The target was a bacterial LuxR family transcriptional regulator, possibly just one domain of it: MKALLGTLLLAAAVPAAAGPAPASPLLGSWSVDLTRLPIPPEARPKSVTITYSDAGAGKWRADVVVMRPDGSKDHAESVYPLDGTSVPVTGNFEADTTAARLPEANVMIMALAKGGIPASTRIYAVAPDGKTMTETAVYFRDGQPVMRTNYFTRVK

The starting binder was a 122-residue nanobody: QVQLQESGGGSVQAGGSLKLSCAASGRTSSILLRGWFRQAPGQDREFVATISLAFYIDYADSVKGRFTISRDNAKNTGYLQMNSLKPEDTAVYYCAASETFHTRLVEKFAYWGQGTQVTVSS

Computed backbone of the complex, before any changes:
């Protein structure tokens, strides 16, 4: 089955339950623009793909696949509600838990932690054309904020 | 509970290259940040580079563009490729590991190797 969610809107009718889920341009698959990564070309992964899909029951699923230069790959996975409840992440080097909120249809905020230690906050924003997404990572280094933005293009 | 072992040090002429390795063993799941520091005679240990589990990289200005830090999480090994070496790069190089994600501060690194000498002659 194809993960097609762009046609659904959150119905305001609480008792009807069967209303279509709200559309979000975040849903779908995204490939990082490797040329804009702030690392030398020889250290870059071969690819990074993020897929967001509707997991039912008000939850989303995230799949992150990183292909390394040696051909090996890492696959991080989580299934999470959008109310900020912390859930497990598998396969992620940076985090063993994630929590997410969707303050706007095109914006998702994720908090990542490992062993109870905050790792980073990630802000995902889809541009108005629905074809580009930014990921801004925010963390602190010795009391100083560090912010990095990566750029993704929709894959289909 | 984490042991770090450096290798790859040695002597080289100015302009040359060396690659340092740092194998980690023990309870490595607590390591969030790998780093390299160096210490010349009569000097304090100085930050060289760090790389996080998520491959966030930080370099001292003095080595940026010449040194490349990397890691292989499957092998629990970190690396420092040192190119265009200068006599002022001569130092004992220490690998280090931290249970915090992002720092340059020596006191935030809980685990240290014994050091490996790098000597760059003019």
């Amino acid at each position: 089955m194809k993960a097609l969610l762009g046609t659904l809107l959150l119905a305001a009718a609480v008792p009807a339950a069967a209303g279509p889920a709200p559309a979000s341009p975040l849903l779908g698959s995204w490939s990082v623009d490797l040329t804009r990564l702030p690392i030398p070309p020889e250290a870059r992964p071969k690819s990074v793909t993020i897929t967001y899909s509707d997991a039912g029951a008000g939850k989303w699923r995230a799949d992150v696949v990183v292909m390394r230069p040696d051909g090996s790959k890492d696959h991080a996975e989580s299934v999470y509600p959008l109310d900020g409840t912390s859930v497990p992440v598998t396969g992620n080097f940076e985090a063993d838990t994630t929590a997410a909120r969707l303050p706007e249809a095109n914006v998702m905020i994720m908090a990542l932690a490992k062993g109870g230690i905050p790792a980073s906050t990630r802000i995902y924003a889809v541009a108005p054309d629905g074809k580009t997404m930014t990921e801004t990572a925010v963390y602190f280094r010795d009391g100083q904020p560090v912010m990095r933005t990566n750029y993704f293009t929709r894959v289909k | 509970q984490v042991q770090l072992q450096e290798s790859g040090g040695g002597s080289v002429q100015a302009g040359g290259s060396l690659k340092l390795s740092c194998a980690a063993s023990g309870r490595t799941s607590s390591i969030l940040l790998r780093g390299w520091f160096r210490q010349a005679p009569g000097q304090d240990r100085e930050f060289v580079a760090t790389i996080s589990l998520a491959f966030y990289i930080d370099y001292a200005d003095s080595v940026k563009g010449r040194f490349t830090i990397s890691r292989d999480n499957a092998k629990n090994t970190g690396y420092l490729q040192m190119n265009s070496l200068k006599p002022e790069d001569t130092a004992v190089y220490y690998c280090a590991a931290s249970e915090t994600f992002h720092t340059r501060l020596v006191e935030k690194f809980a685990y240290w190797g014994q050091g490996t000498q790098v000597t760059v002659s003019s």

Residues are numbered sequentially along each chain, without an antibody numbering scheme. All structures and binding outcomes here were computed, and none was measured.

The site lay mostly on the target's strands and neighbouring loops. It mixed nonpolar side chains (F93, I117, A119, Y139) with charged ones (E94, K114, R122, R141, D142). The nanobody met it mainly through CDR2 and CDR3. Each mutant was built on, and compared with, the best design so far, which I call the template.

## Mutant 1: positions 55 and 103

The first mutant swapped F to W at position 55 and T to Q at position 103. F55, in CDR2, had grazed the target's F93, and T103, in CDR3, had hydrogen-bonded to its D142. This variant was predicted to bind far more weakly than the template and was dropped. It gave no reliable pose to inspect, though the longer glutamine may have spoiled threonine's hydrogen bond.

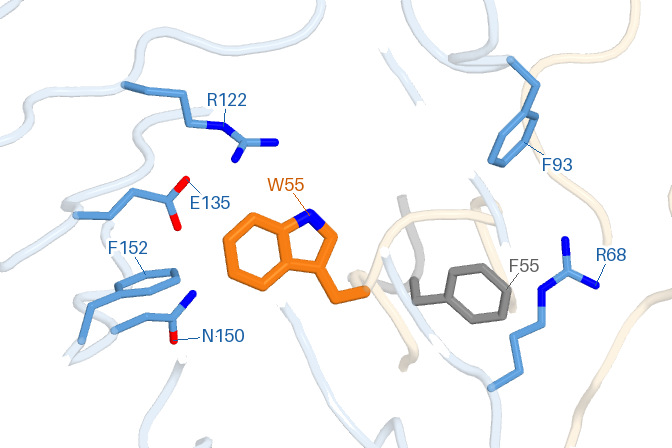
F to W at position 55 near the target's F93 and R122, with the old side chain gray, the new one orange and target residues blue. In every panel, a dashed line is a polar contact in that particular model; the description keeps to bonds found in a majority of the models.

## Mutant 2: positions 53, 54 and 105

Next came L to F at position 53, A to T at position 54 and L to T at position 105. The old residues had rested on the target's K114, E94 and D142, respectively. If tested, this mutant would be expected to fall far behind the template, which stayed. The complex could not be modelled with confidence; enlarging adjacent CDR2 residues perhaps crowded the interface.

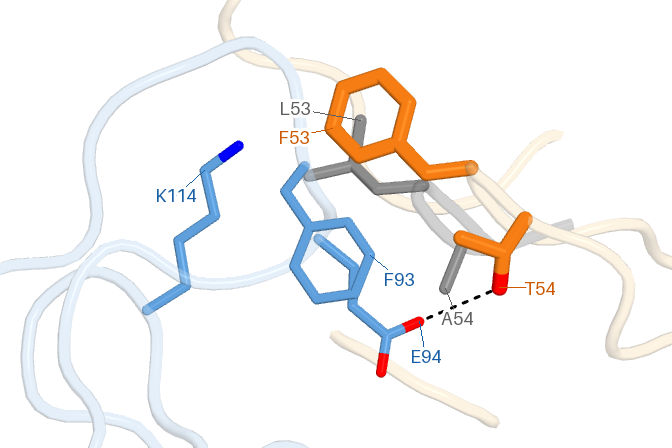
L to F at position 53 and A to T at position 54, with the target's F93, E94 and K114.

## Mutant 3: positions 99 and 101

Both swaps lay in CDR3: E to R at position 99 and F to H at position 101. E99 had brushed the target's I117, while F101 had covered E94, K114, I117, P118 and A119. With these adopted, the binder was predicted to hold the target more tightly, and it became the template.

R99 still only brushed I117. H101 packed on I117 and A119 and hydrogen-bonded to the I117 backbone, and the binder's L53 picked up E94. A smaller, polar ring may have suited a patch with exposed backbone, though the charge reversal at 99 could also have contributed.

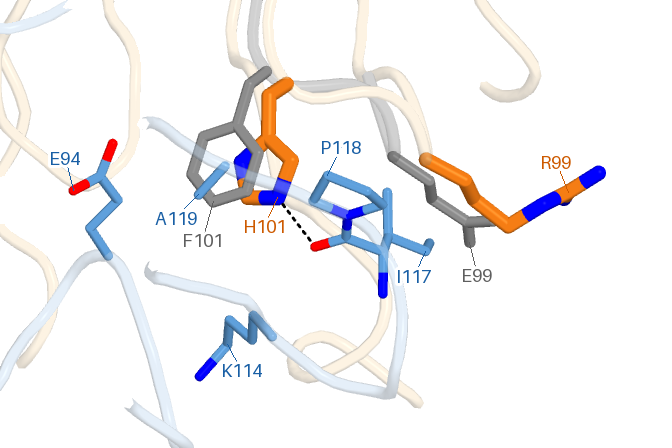
F to H at position 101 and E to R at position 99, with the target's E94, K114, I117 and A119.

## Mutant 4: positions 32, 101 and 104

This mutant combined L to W at position 32, H to Y at position 101 and R to Y at position 104. L32, in CDR1, had lain against the target's K114 and I117, and H101 had bonded to the I117 backbone. R104 had hydrogen-bonded through its backbone to D142, with its charge close to the target's R141. Predicted binding was much weaker than the template's, and the swaps were discarded. No dependable pose emerged, but larger rings at both 32 and 101 may have overfilled the space around K114 and I117.

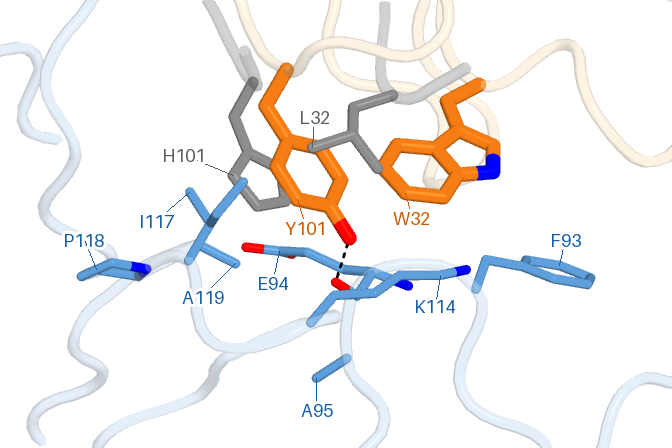
H to Y at position 101 and L to W at position 32, with the target's E94, K114 and I117.

## Mutant 5: positions 53, 55 and 100

The swaps were L to P at position 53, F to W at position 55 and T to L at position 100. L53 had packed on the target's F93, E94 and K114, and F55 on F93; T100 had no lasting contact. The mutant was predicted to come out ahead of the template and replaced it.

P53 kept F93 and E94, W55 reached the target's I39 and A43, and L100 made no steady contact. The framework's T68 and N73 gained packing on the target's P40 and F93, while H101 lost I117 and its hydrogen bond. Proline may have shaped CDR2 so that the broad indole could reach a new nonpolar patch. W55 had also been in mutant 1, so any benefit apparently depended on the accompanying residues.

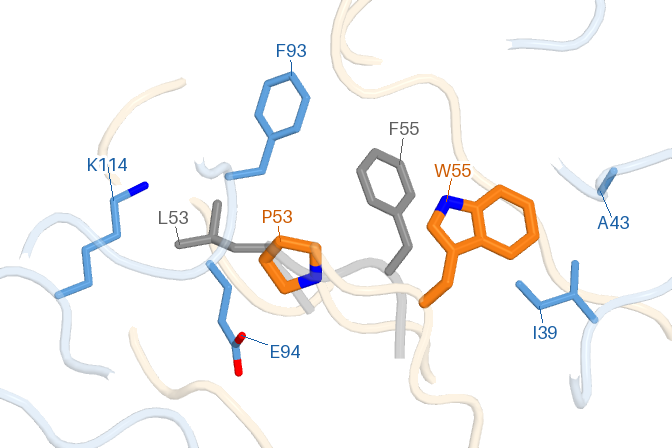
L to P at position 53 and F to W at position 55, with the target's I39, A43, F93 and E94.

## Mutant 6: positions 58, 104 and 105

Here the swaps were D to V at position 58, R to V at position 104 and L to R at position 105. D58, in CDR2, had formed a salt bridge with the target's R141. R104 had sat near that arginine, its backbone bonded to D142, and L105 had packed on D142. So changed, the binder was expected to bind more loosely, and the template was kept.

V58 only packed on R141, V104 preserved the backbone bond, and R105 formed a salt bridge with D142. The new ion pair and the removal of a like charge seemingly failed to repay the loss of D58's bridge.

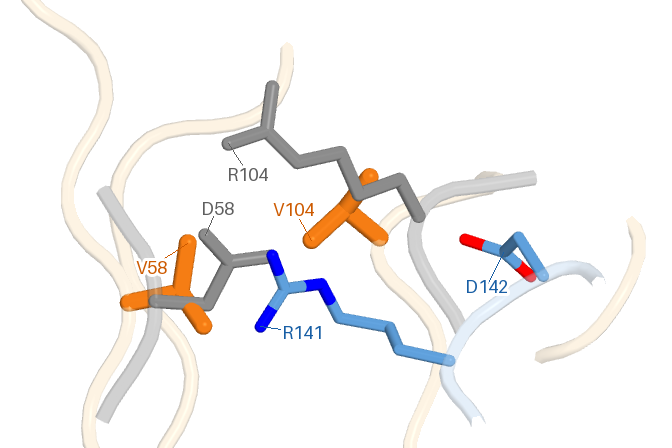
R to V at position 104 and D to V at position 58, with the target's R141 and D142.

## Mutant 7: positions 55 and 101

This mutant restored two starting residues, W to F at position 55 and H to F at position 101. W55 had packed on the target's I39 and A43, and H101 on E94 and A119. The variant was predicted to bind far more weakly and was set aside. F101 kept those contacts and added Y139, but F55 hardly reached I39 and A43. The smaller ring at 55 was a plausible cause, although neither swap was tried alone.

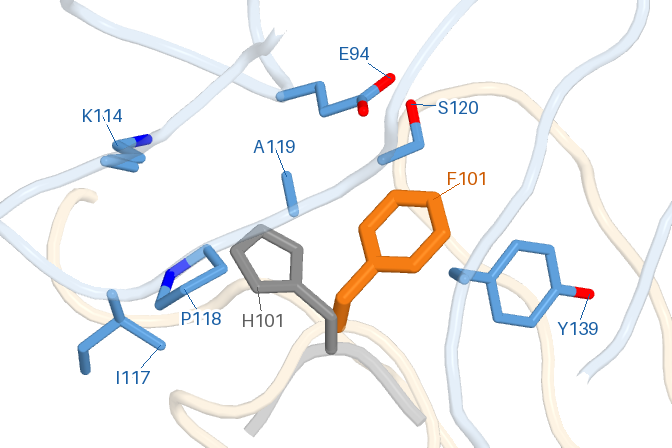
H to F at position 101, with the target's E94, A119 and Y139.

## Mutant 8: positions 101 and 102

Adjacent CDR3 residues changed, H to N at position 101 and H to D at position 102. H101 had touched the target's E94 and A119, and H102 its Y139 and R141. In a test, this pair would be expected to trail the template, so it was not kept.

N101 hydrogen-bonded to the A119 backbone, D102 added a salt bridge with R141, and CDR1 gained contacts. However, N101 and the binder's A54 no longer packed on E94, and T68 left P40. The new polar bonds may not have offset that lost packing.

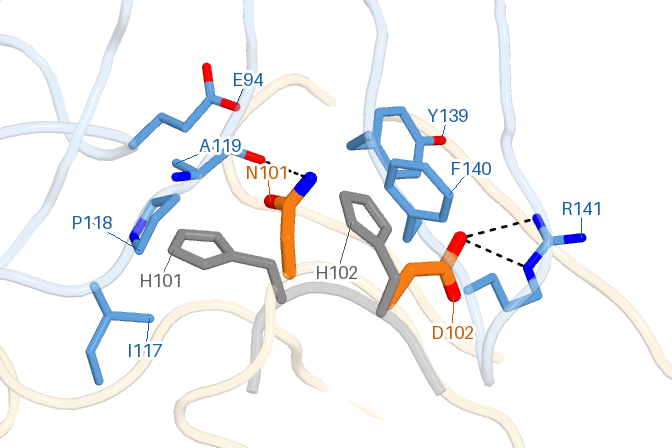
H to D at position 102 and H to N at position 101, with the target's A119, Y139 and R141.

## Mutant 9: positions 56 and 58

CDR2 took Y to H at position 56 and D to Y at position 58. Y56 had hydrogen-bonded to the target's R122 and packed on A137, Y139 and R148; D58 had paired with R141. With these swaps, modelled binding became much looser, and the template stood. There was no trustworthy pose, but losing the acid opposite R141 was a likely cost, as in mutant 6, and histidine may have filled tyrosine's place poorly.

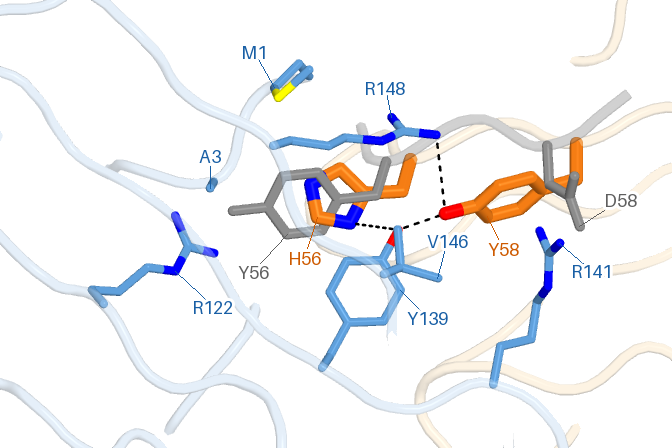
Y to H at position 56 and D to Y at position 58, with the target's R122, Y139, R141 and R148.

## Mutant 10: positions 53 and 54

The swaps were P to I at position 53 and A to H at position 54. P53 had sat on the target's F93 and E94, and A54 on E94. This variant was predicted to bind far more weakly than the template and was rejected. No convincing pose was found. As with mutant 2, I suspect there was little room for larger residues here.

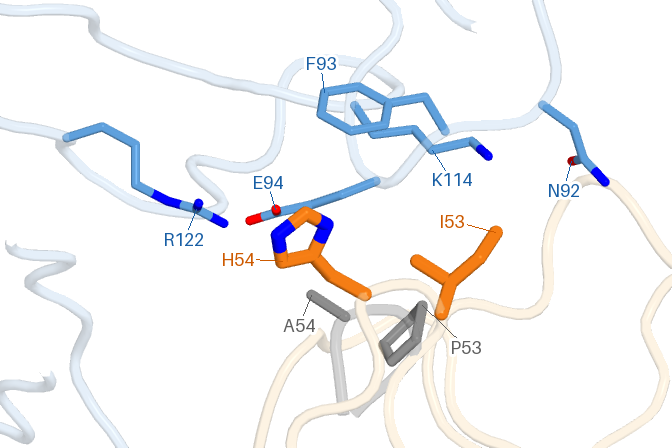
A to H at position 54 and P to I at position 53, with the target's F93 and E94.

## Mutant 11: positions 32 and 105

This one paired L to S at position 32 with L to K at position 105. The leucines had packed on the target's K114 and D142, respectively. It was predicted to finish ahead of the template and was carried forward.

S32 only grazed K114, but the backbones of the binder's S29 and I31 now hydrogen-bonded to that lysine, and H102 bonded to the A119 backbone. The small serine may have let CDR1 settle closer. K105 packed on D142 without a salt bridge, though its positive charge plausibly suited that acidic neighbour.

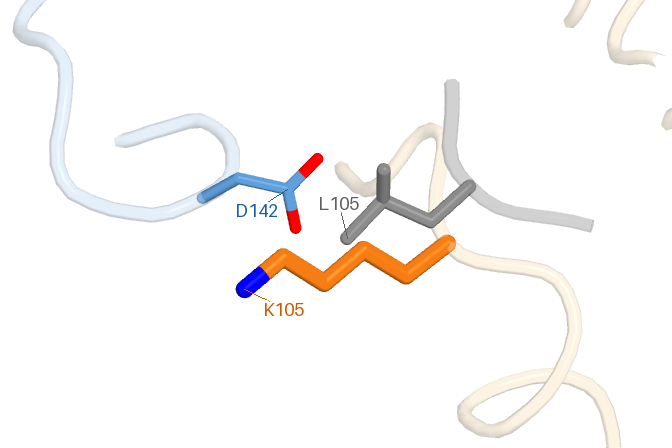
L to K at position 105, with the target's D142.

## Mutant 12: positions 32 and 99

Next were S to Y at position 32 and R to T at position 99. S32 had skimmed the target's K114, and R99 had packed on I117. Carrying both, the binder was expected to bind far more loosely, and neither was retained.

The pose shifted. Y32 made only glancing contacts with F93, E94 and K114, T99 lost I117, and both CDR1 backbone bonds to K114 disappeared. The framework's D72 also approached the target's like-charged D70. Tyrosine may have pushed CDR1 away, while threonine was probably too short to reach I117.

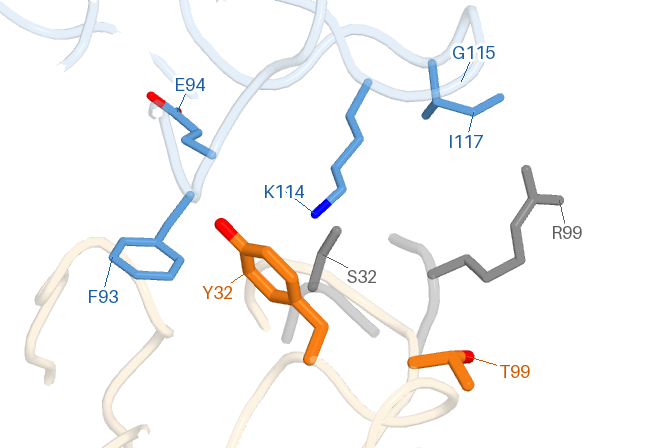
S to Y at position 32 and R to T at position 99, with the target's F93, E94, K114 and I117.

## Mutant 13: positions 55 and 101

W to F at position 55 and H to F at position 101 were tried again on the newer template. W55 had rested on the target's I39 and A43, and H101 on E94, K114 and A119. Predicted binding was weaker, so the template remained. F101 spread onto I117 and P118, but F55 had no stable contact and H102 lost its bond to A119. Again, extra packing at 101 apparently did not make up for the losses.

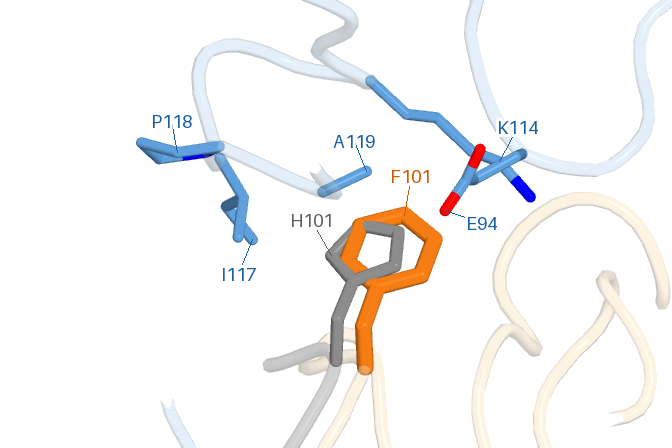
H to F at position 101, with the target's E94, K114, I117, P118 and A119.

## Mutant 14: positions 56 and 99

The swaps were Y to W at position 56 and R to H at position 99. Y56 had bonded to the target's R122 and packed on A137, Y139 and R148, while R99 had lain on I117. If tested, this mutant would presumably come out far behind the template, and it was dropped.

W56 extended to V146 and M147 but lost R122. The binder's A54 and W55 gained backbone bonds to R148, A54 left E94, and H99 scarcely met I117. The indole may have displaced CDR2, though the added contacts left so large a predicted loss poorly explained.

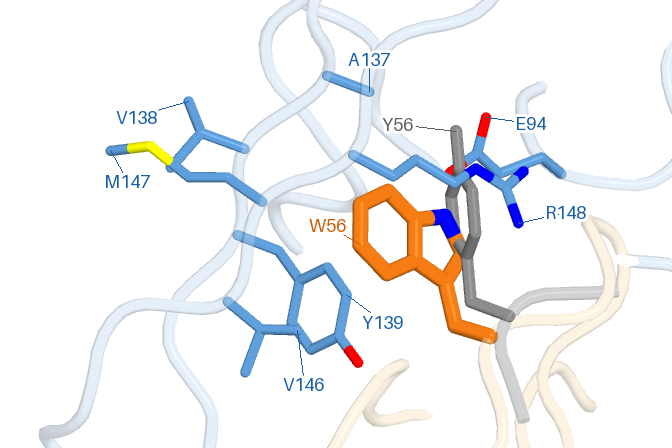
Y to W at position 56, with the target's A137, Y139, V146, M147 and R148.

## Mutant 15: positions 34 and 56

This mutant made R to M at position 34 and Y to F at position 56. R34, in CDR1, had no persistent target contact; Y56 had bonded to the target's R122 and packed on A137, Y139 and R148. With these swaps the binder was predicted to bind more tightly, and it became the template.

F56 packed on R122, A137 and Y139 without the hydrogen bond, M34 had no steady contact, and S29 lost its bond to K114. The hydroxyl seemed dispensable, but the contacts did not explain the gain, and M34 may have acted indirectly.

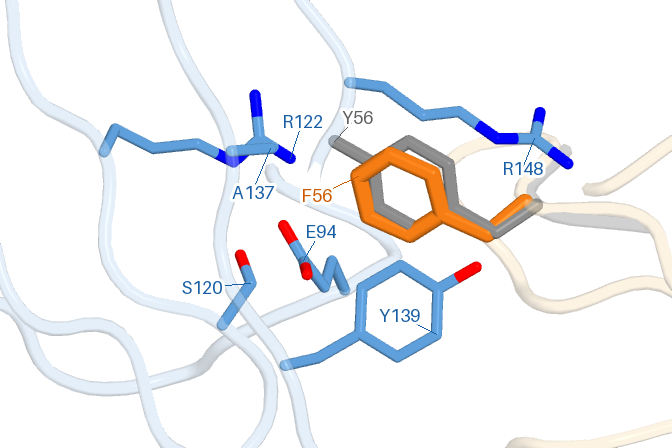
Y to F at position 56, with the target's R122, A137 and Y139.

## What the target wants

The best design overall combined the swaps of mutants 3, 5, 11 and 15. It had a confidently modelled interface and was predicted to bind far better than the start.

Its sequence was: QVQLQESGGGSVQAGGSLKLSCAASGRTSSISLMGWFRQAPGQDREFVATISPAWFIDYADSVKGRFTISRDNAKNTGYLQMNSLKPEDTAVYYCAASRLHHTRKVEKFAYWGQGTQVTVSS

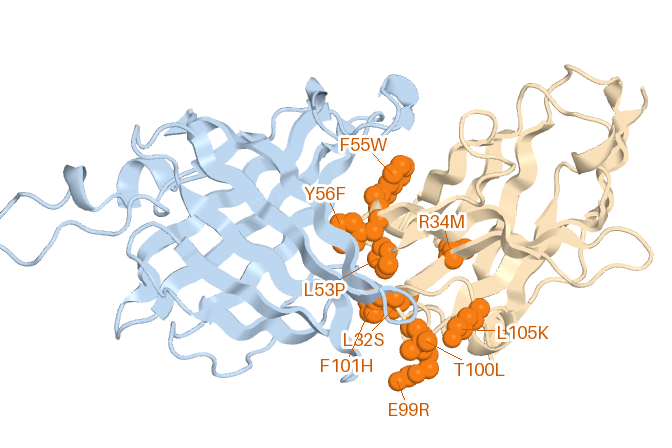
The final complex, with the target pale blue, the binder pale orange and side chains that differ from the start as orange spheres.

Because swaps always came in groups, the preferences at single positions remain inferences. In CDR2, the predictions favor compact P53 and A54 against the target's F93 and E94, tryptophan at 55 reaching I39 and A43, a phenyl ring at 56 against R122, A137 and Y139, and an acid at 58 for R141. In CDR1, they favor a small residue at 32, with the nearby backbone bonding to K114.

In CDR3, they favor long R99 on the target's I117, histidines at 101 and 102 along A119 and Y139, and T103, the backbone of 104 and K105 gathered around D142. They disfavor bulky rings at 32, larger residues at 53 and 54 together, histidine or tryptophan at 56, shorter side chains at 99 and removal of the acid at 58. They also argue against giving up established packing for a new salt bridge or hydrogen bond.